User: The target is a MAE_28990/MAE_18760 family HEPN-like nuclease from Hyphomicrobiales, with this sequence: MDDLIQRIANDRVWRIREISALHKQCTTSSISDDTRATLRKAFIAMIYAHWEGFVKSSADYYLEFVAMQGMKMNEIHSSFLSLYFKNQILLGEKSNKNSVMIDFCDSLVSNSDKVIKITHKNVINTHDNLNSKVLVEILICLGLDTEAFETKHKFIDRSLVARRNNIAHGNYEKVDEEEMEEVKRTVIEIMETFRTLVENAATEKRFARPAGKPLAEAAA

The starting binder is a nanobody: QVQLVESGGGLVQAGGSLRLSCAASESLDDILRVGWFRQAPGPEREFVATIFLETDFTYYRNSVKGRFTISRDNAKNTVYLQMNNMKPEDTAVYYCAAQRATESSRSRVYQYWGQGTQVTVSS

Structure prediction before any mutation:
């Protein structure tokens, strides 16, 4: 728990420092208006990179944290169970032999009380284009609440990602001071939202399967 | 084509308050931001305040910060400028302007402008 919280905090600190350093240059009066306008475009590209990087790192740290909890197959949330079985599902799809799928089904039944080994490397994918749809898929993959970002989808897609894409592809893009300030404030806000979501999920053990109705209660 | 209509201007004593309204002809769903500008006698129109409608982020000219508040009412397709503790230097024609989210910003940030409303602050 404390290791997860500290790793996320450490990752955020250096990103905020870089964002703040470039923002200071974007607002200095000692450079020309043309230079400031150019720096504001660089700021959009950099702050997008930190948004993507922070989501990727925080998600990876959470998945690693879940992997270390020693969860049994019948105790873990289905999102992580799907990651465990992904290779078996792919193997069954490529095989022409019914025995491969039968072995997979037998494994499900036989190993429900066994601790699962979750692969956490190379699982989280931002596709170098962390738009609202990609963000939702990452949240689903981690069993996290997708509603936390519902009011930010338009901002992420239009004001952040599309603008970064224009800049990255060398297309003409002009960013004024007000747009830069809106993006800075909002990206810092959504980074904090993602951090809080991960830390709360870890604390509340949302990686565990929800409690079902006790079998013995029915007496019937 | 978005049409904008300002209202609520008039005469006010120094230290008083006015609320300006900017009514849009269409839903604000396609509008990225709405800004207020003002023009005193003279050549230059100056920025006053803006609200970004996707995030509710607000930004103010330093001389009005703490005295003016920009807000919106989506149900009425209207943006407001609440002007408190008004000063004689606030005397100007006030304009609202809008940037549509789907239009190019290459030549102009705000594509749609209202007709303006006169605000006069007497000492």
């Amino acid at each position: 728990m404390d290791d997860l919280i500290q790793r996320i905090a450490n990752d955020r600190v250096w990103r905020i420092r870089e964002i703040s350093a470039l923002h200071k240059q974007c607002t200095t009066s000692s450079i020309s208006d043309d230079t400031r306008a150019t720096l504001r475009k660089a700021f959009i590209a950099m702050i997008y990179a930190h948004w993507e990087g922070f989501v990727k790192s925080s998600a990876d740290y959470y998945l690693e944290f879940v992997a270390m909890q020693g969860m049994k197959m019948n105790e873990i949330h289905s999102s992580f169970l799907s990651l465990y079985f992904k290779n078996q599902i792919l193997l069954g799809e490529k095989s022409n032999k019914n025995s491969v799928m039968i072995d997979f089904c037998d494994s499900l039944v036989s190993n429900s009380d066994k601790v699962i080994k979750i692969t956490h490397k190379n699982v989280i994918n931002t596709h170098d284009n962390l738009n609202s749809k990609v963000l939702v898929e990452i949240l689903i993959c981690l069993g996290l609440d997708t509603e936390a970002f519902e009011t930010k989808h338009k901002f992420i897609d239009r004001s952040l990602v599309a603008r970064r894409n224009n800049i990255a592809h060398g297309n003409y893009e002009k960013v004024d001071e007000e747009e830069m300030e809106e993006v800075k404030r909002t990206v810092i806000e959504i980074m904090e939202t993602f951090r809080t979501l991960v830390e709360n999920a870890a604390t509340e053990k949302r990686f565990a399967r929800p409690a079902g109705k006790p079998l013995a209660e029915a007496a019937a | 084509q978005v049409q904008l209509v300002e209202s609520g201007g008039g005469l006010v004593q120094a230290g008083g308050s006015l609320r300006l309204s900017c009514a849009a002809s269409e839903s604000l769903d396609d509008i990225l931001r709405v800004g207020w500008f003002r023009q005193a006698p003279g050549p230059e129109r100056e920025f006053v305040a803006t609200i970004f409608l996707e995030t509710d982020f607000t930004y103010y000219r330093n001389s009005v910060k703490g005295r003016f508040t920009i807000s919106r009412d989506n149900a009425k397709n209207t943006v407001y400028l609440q002007m408190n503790n008004m000063k004689p230097e606030d005397t100007a024609v006030y304009y609202c302007a809008a940037q549509r989210a789907t239009e190019s910003s290459r030549s102009r940030v705000y594509q749609y402008w209202g007709q303006g409303t006169q605000v006069t602050v007497s000492s």

Where do they meet?

Model: On a mostly helical patch of the target. One stretch holds K154, F155, R158, S159 and R163, while another holds the acidic D176, E177, E178, E179, E181 and E182, followed by R185 and T186. Numbering is sequential along each chain, with no antibody scheme, so every residue above 150 is the target's. All structures and binding effects here are computed predictions, not measurements.

User: The first trial swaps L32Y in the binder's CDR1. How does that affect recognition of the target?

Model: Predicted recognition improves. L32 only grazes the target's S159 and E179, whereas Y32 rests against E179 and hydrogen-bonds to it and to R163. The binder's T50 and Y110 also gain hydrogen bonds to E178. Tyrosine probably suits this charged spot because its hydroxyl can both donate and accept hydrogen bonds. This variant becomes the working design, the one that further swaps build on and are compared with.

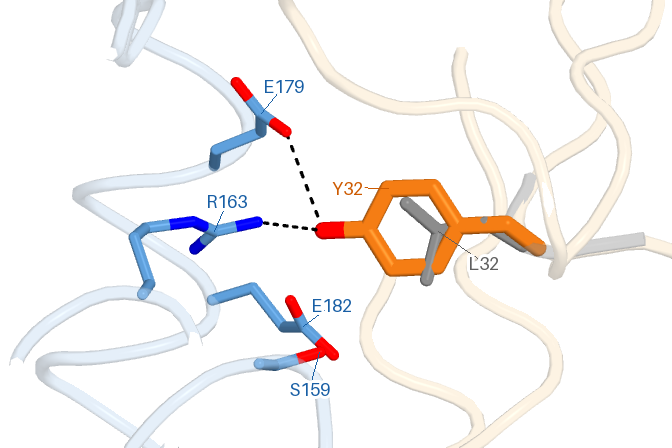
L32Y beside the target's S159, R163, E179 and E182, with the old side chain gray, the new one orange and target residues blue. Here and below, any dashes link polar atoms that lie close in one sampled model; the description keeps to bonds found in a majority of the models.

User: Is a variant with F52D, Y59F and S105A a stronger binder than the working design?

Model: No, it is predicted to be far weaker, with no reliable placement on the target. In the working design's CDR2, F52 lies against E178, E179 and E182, and Y59 hydrogen-bonds to E177. In CDR3, S105 hydrogen-bonds to E173. The swaps put a negative charge among glutamates and remove both hydroxyls. Any of these could hurt, so all are left behind.

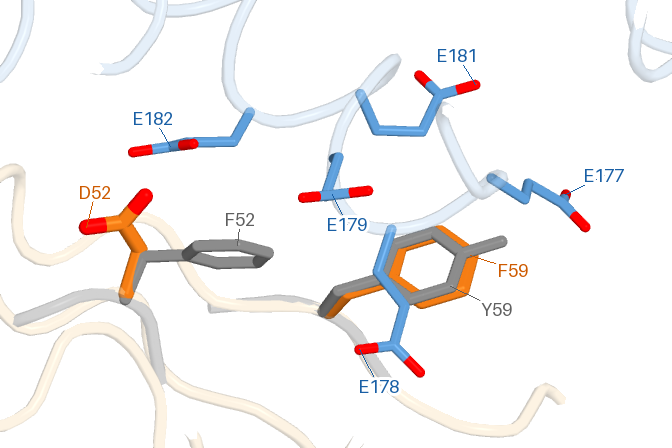
Y59F and F52D, laid onto the earlier design's pose, near the target's E177, E178, E179, E181 and E182.

User: Does R33Y, in CDR1, tend to improve or spoil binding?

Model: It is predicted to spoil it badly, leaving no trustworthy pose. R33 forms salt bridges with the target's D176, E178 and E179, which a neutral tyrosine cannot do. Since this swap comes alone, it suggests that the acidic cluster needs a positive partner here. R33 stays.

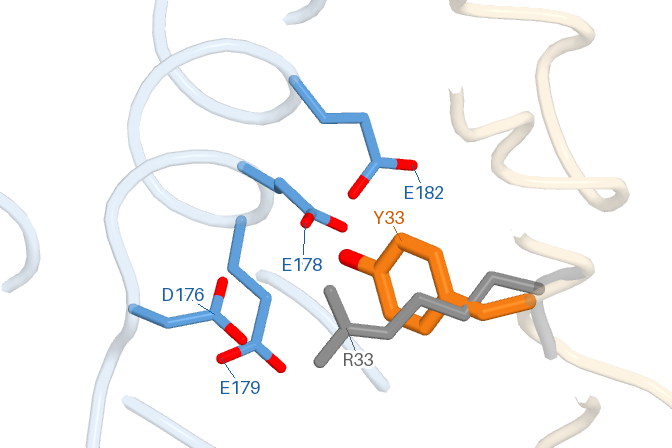
R33Y, laid onto the earlier design's pose, near the target's D176, E178, E179 and E182.

User: Suppose F52V and S105N were present. Would the nanobody become a poorer binder?

Model: Yes, a much poorer one in the predictions, again without a dependable pose. Valine adds no charge, but it is probably too small to cover E178, E179 and E182 as the F52 ring does. Asparagine may also disturb the S105 bond to E173. Both positions changed in the earlier trial too, so their effects remain entangled. Neither swap is kept.

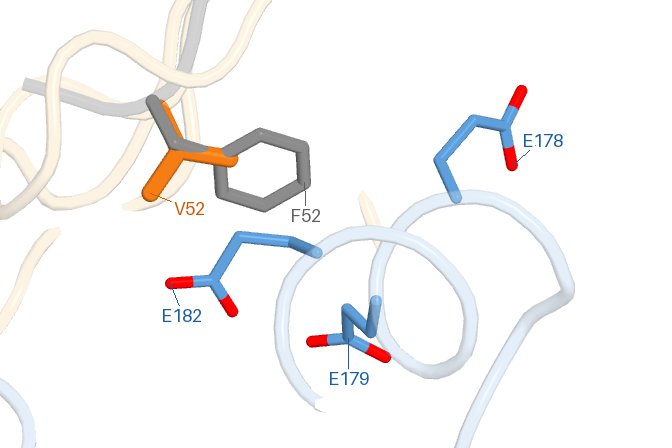
F52V with the target's E178, E179 and E182.

User: What do T55S, E103G and V109A together do to recognition?

Model: Modelled recognition improves. In CDR2, S55 keeps the threonine's packing against the target's F155 and T186 and its hydrogen bond to E182, and now also nestles against E182. In CDR3, position 103 has no lasting contact either way, and 109 only brushes D176. Losing a negative charge might help near an acidic surface, but no single swap can be credited. All three join the working design.

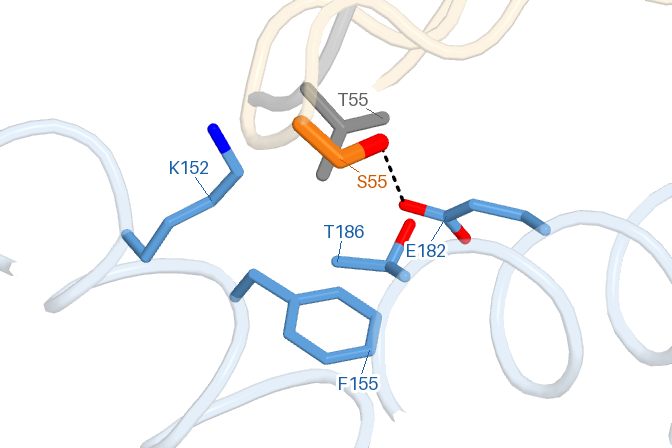
T55S with the target's K152, F155, E182 and T186.

User: Do Y32W, S55G and T102L make a stronger binder?

Model: No, a far weaker one is predicted. W32 still leans on the target's E179 but lacks the hydrogen bonds that Y32 now makes to R163 and E182. G55 gives up serine's packing and its bond to E182, and merely skims R185. Position 102 in CDR3 hardly reaches R158 before or after, and the binder's E54 loses its bond to S159. The missing hydroxyls at 32 and 55 are plausible causes, and the working design stands.

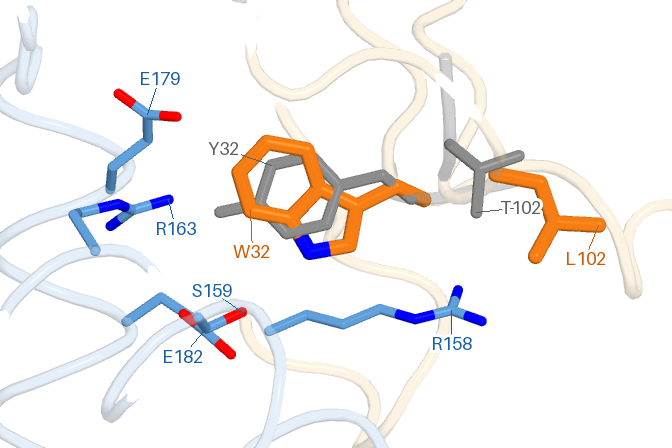
Y32W and T102L with the target's R158, S159, R163, E179 and E182.

User: Do I31F, S55T and S105R tend to help or harm binding?

Model: They seem to do neither in the predictions. Position 31 in CDR1 stays clear of the target, and T55 retains the contacts with F155 and T186 and the bond to E182. S105 no longer has a steady partner in the working design, and R105 lands near the like-charged R163. The binder's T50 also loses its bond to E178. Threonine and serine both appear acceptable at 55, though the other swaps could mask a difference. Nothing is carried forward.

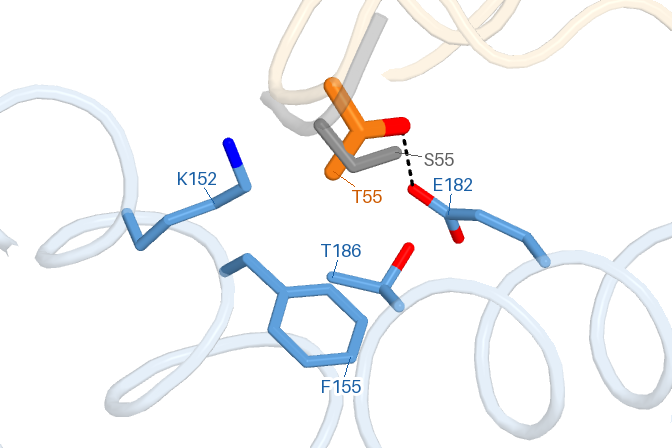
S55T with the target's K152, F155, E182 and T186.

User: Suppose CDR3 carried A101R and T102F. Would binding be poorer?

Model: No, it is expected to be about as good as before. Both original residues only graze the target's R158. R101 packs against it and hydrogen-bonds to S159, but sits near the positive R163, while the binder's E54 loses its own bond to S159. F102 finds no steady partner. Gains and costs may cancel, and the working design is unchanged.

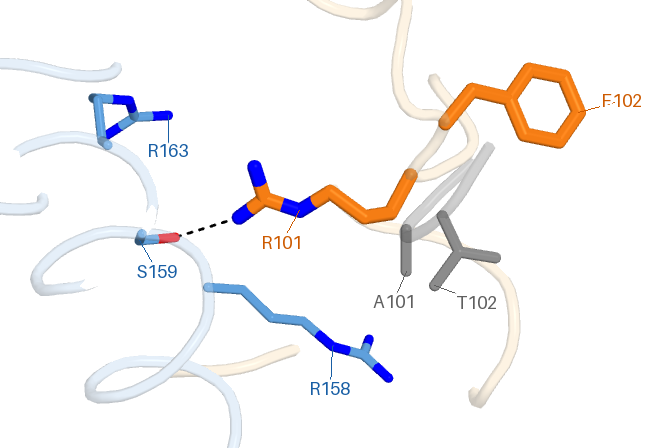
A101R and T102F with the target's R158, S159 and R163.

User: How is recognition affected by R33D, R106Q and Y110M?

Model: Predicted recognition suffers severely, and no credible pose emerges. D33 replaces salt bridges to the target's D176 and E178 with likely repulsion. In CDR3, methionine cannot reproduce the Y110 hydrogen bond to E178, while R106 has no stable contact to lose. Given R33Y, the charge reversal is the main suspect, though it is not isolated. The swaps are dropped.

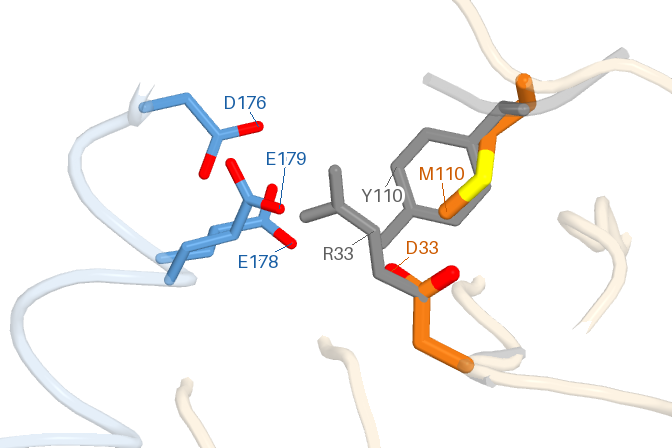
R33D and Y110M, laid onto the earlier design's pose, near the target's D176, E178 and E179.

User: Is the F57R and Y110R variant stronger than the working design?

Model: No, it is modelled as weaker. F57, in CDR2, lies across the target's E181, E182 and R185. R57 forms salt bridges with E182 and E189 and a hydrogen bond to T186, but R110 loses tyrosine's hold on E178 and the pose shifts. Although the binder's D30 gains a salt bridge to R158, Y32 loses its hydrogen bonds and R33 its bridge to E178. The new charge pairs apparently do not repay that disruption, so both aromatics stay.

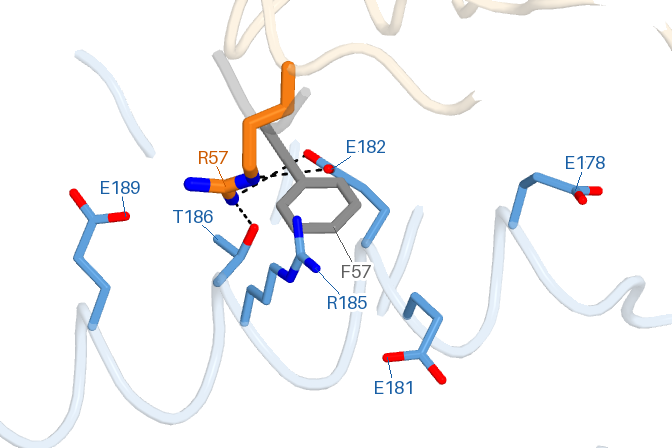
F57R with the target's E178, E181, E182, R185, T186 and E189.

User: Does I31F alone improve or spoil binding?

Model: Neither, by prediction. Isoleucine and phenylalanine both lack a steady target contact, so the ring presumably has nothing to work on. I31 remains.

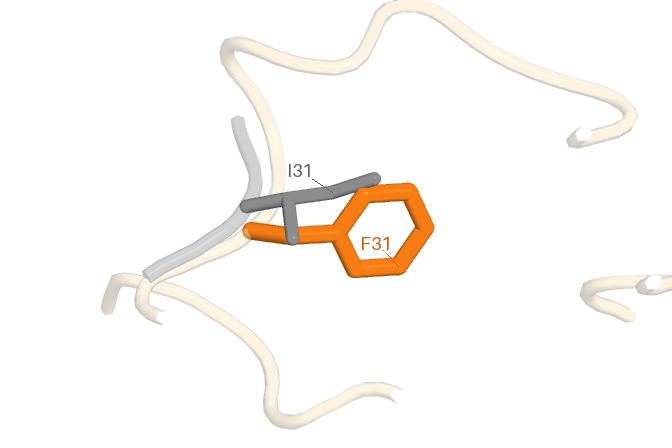
I31F, with no target residue close enough to be drawn.

User: Would E54Q, in CDR2, make this a poorer binder?

Model: No, its computed binding is about as good as before. E54 packs against the target's K154, F155 and R158, with a salt bridge to R158 and a hydrogen bond to S159. Q54 keeps only the K154 contact, while the binder's R106 settles against Y172. The contacts do not readily explain the tie, but the negative charge seems dispensable. The swap is not adopted.

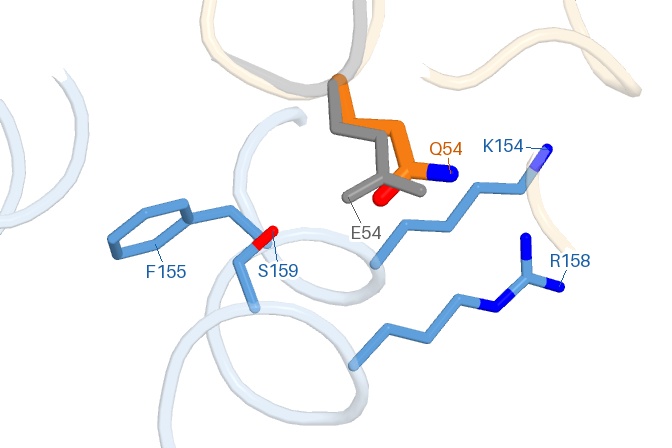
E54Q with the target's K154, F155, R158 and S159.

User: What is the effect of R106G and A109G on recognition?

Model: Predicted recognition looks essentially the same. Position 106 has no steady contact before or after, G109 loses only a faint touch on the target's D176, and the binder's R108 comes to rest on K174. These CDR3 side chains seem to contribute little, and the working design stays as it is.

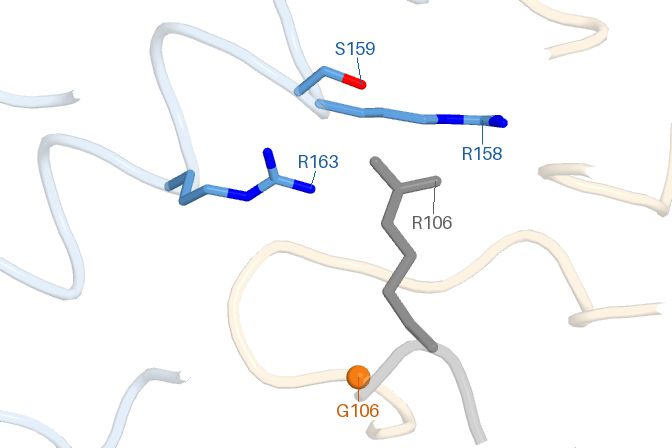
R106G with the target's R158, S159 and R163.

User: Is a variant with Y32D, Y59Q and Y110K stronger?

Model: No, it is predicted to be much weaker and cannot be placed with confidence. It removes tyrosines that hydrogen-bond to the target: Y32 to R163 and E182, Y59 to E177, and Y110 to E178. D32 would also bring a negative charge near E179. The blame cannot be divided, and all three tyrosines are retained.

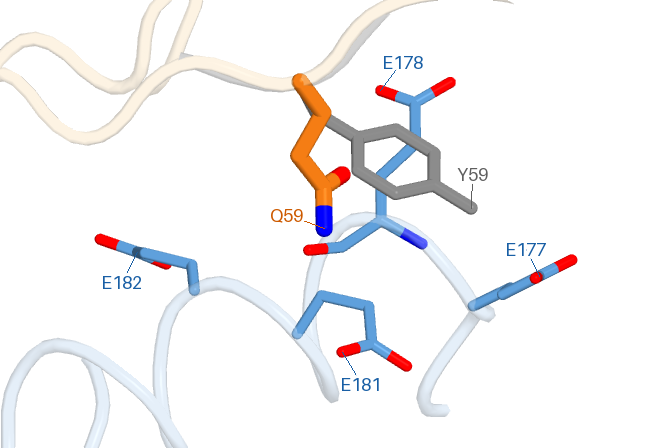
Y59Q, laid onto the earlier design's pose, near the target's E177, E178, E181 and E182.

User: Do E54Y and S107A tend to improve or spoil binding?

Model: They tend to improve it in the predictions. Y54 packs against the target's K154, F155 and R158 as glutamate does, but a hydrogen bond to R158 replaces the salt bridge and the S159 bond goes. A broad ring may fit better against F155 and the long stems of lysine and arginine, which also agrees with glutamine bringing no gain. Position 107 in CDR3 stays out of contact, so Y54 is the likelier cause, though it is not tested alone. Both swaps enter the working design.

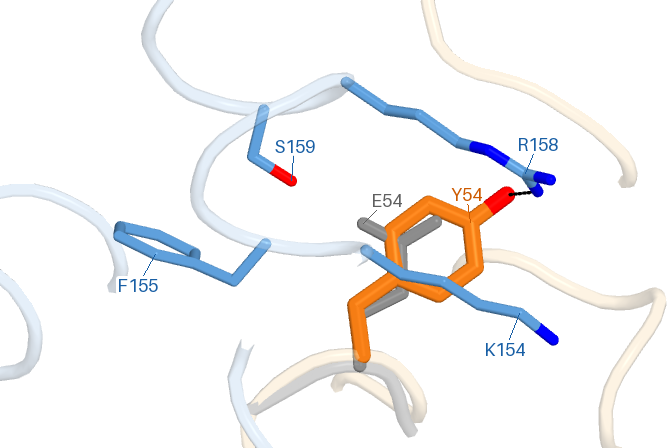
E54Y with the target's K154, F155, R158 and S159.

User: Suppose F52Y and Y59N were present. Would binding be poorer?

Model: Yes, it is predicted to be poorer. Y52 keeps the ring's packing, and both new residues hydrogen-bond to the target's E178. However, N59 loses tyrosine's contacts with E177 and E181. The binder's Y32 and R33 also lose their bonds to E179, and framework residue F47 leaves E178. Extra bonds to E178 may come at the expense of the wider network. Neither swap is kept.

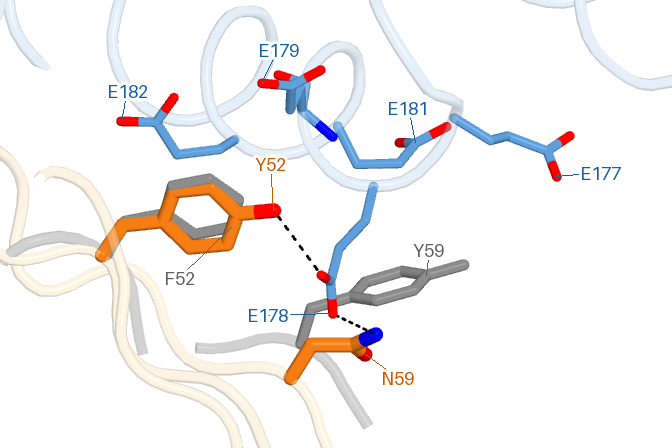
F52Y and Y59N with the target's E177, E178, E179, E181 and E182.

User: Which design comes out best overall?

Model: The one carrying L32Y, E54Y, T55S, E103G, S107A and V109A, which has a confidently modelled interface and is predicted to bind far better than the start. Its sequence is: QVQLVESGGGLVQAGGSLRLSCAASESLDDIYRVGWFRQAPGPEREFVATIFLYSDFTYYRNSVKGRFTISRDNAKNTVYLQMNNMKPEDTAVYYCAAQRATGSSRARAYQYWGQGTQVTVSS

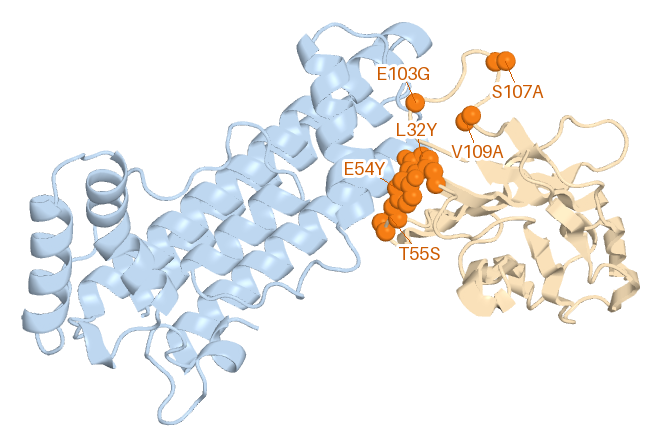
The whole final complex, with the target pale blue, the binder pale orange and side chains that differ from the start as orange spheres.

User: What does this target want from a binder?

Model: The predictions favor an arginine at binder position 33, facing the target's D176, E178 and E179, with aromatic residues around it. They favor tyrosines at 32, 59 and 110, whose hydroxyls reach R163 and E179, E177, and E178 respectively, and phenylalanines at 52 and 57 lying across the glutamate-rich helix. Position 54 does best with tyrosine against K154, F155 and R158, and 55 with serine or threonine bonded to E182. F47 and T50 support the hold on E178.

Position 31 and the sampled CDR3 positions from 101 to 109 look more tolerant. The predictions argue against replacing R33 and, with less certainty because those swaps come in groups, against placing acids by the acidic cluster, shrinking the interface rings or removing their hydroxyls. They also disfavor new salt bridges or hydrogen bonds that cost Y32 and R33 their existing ones.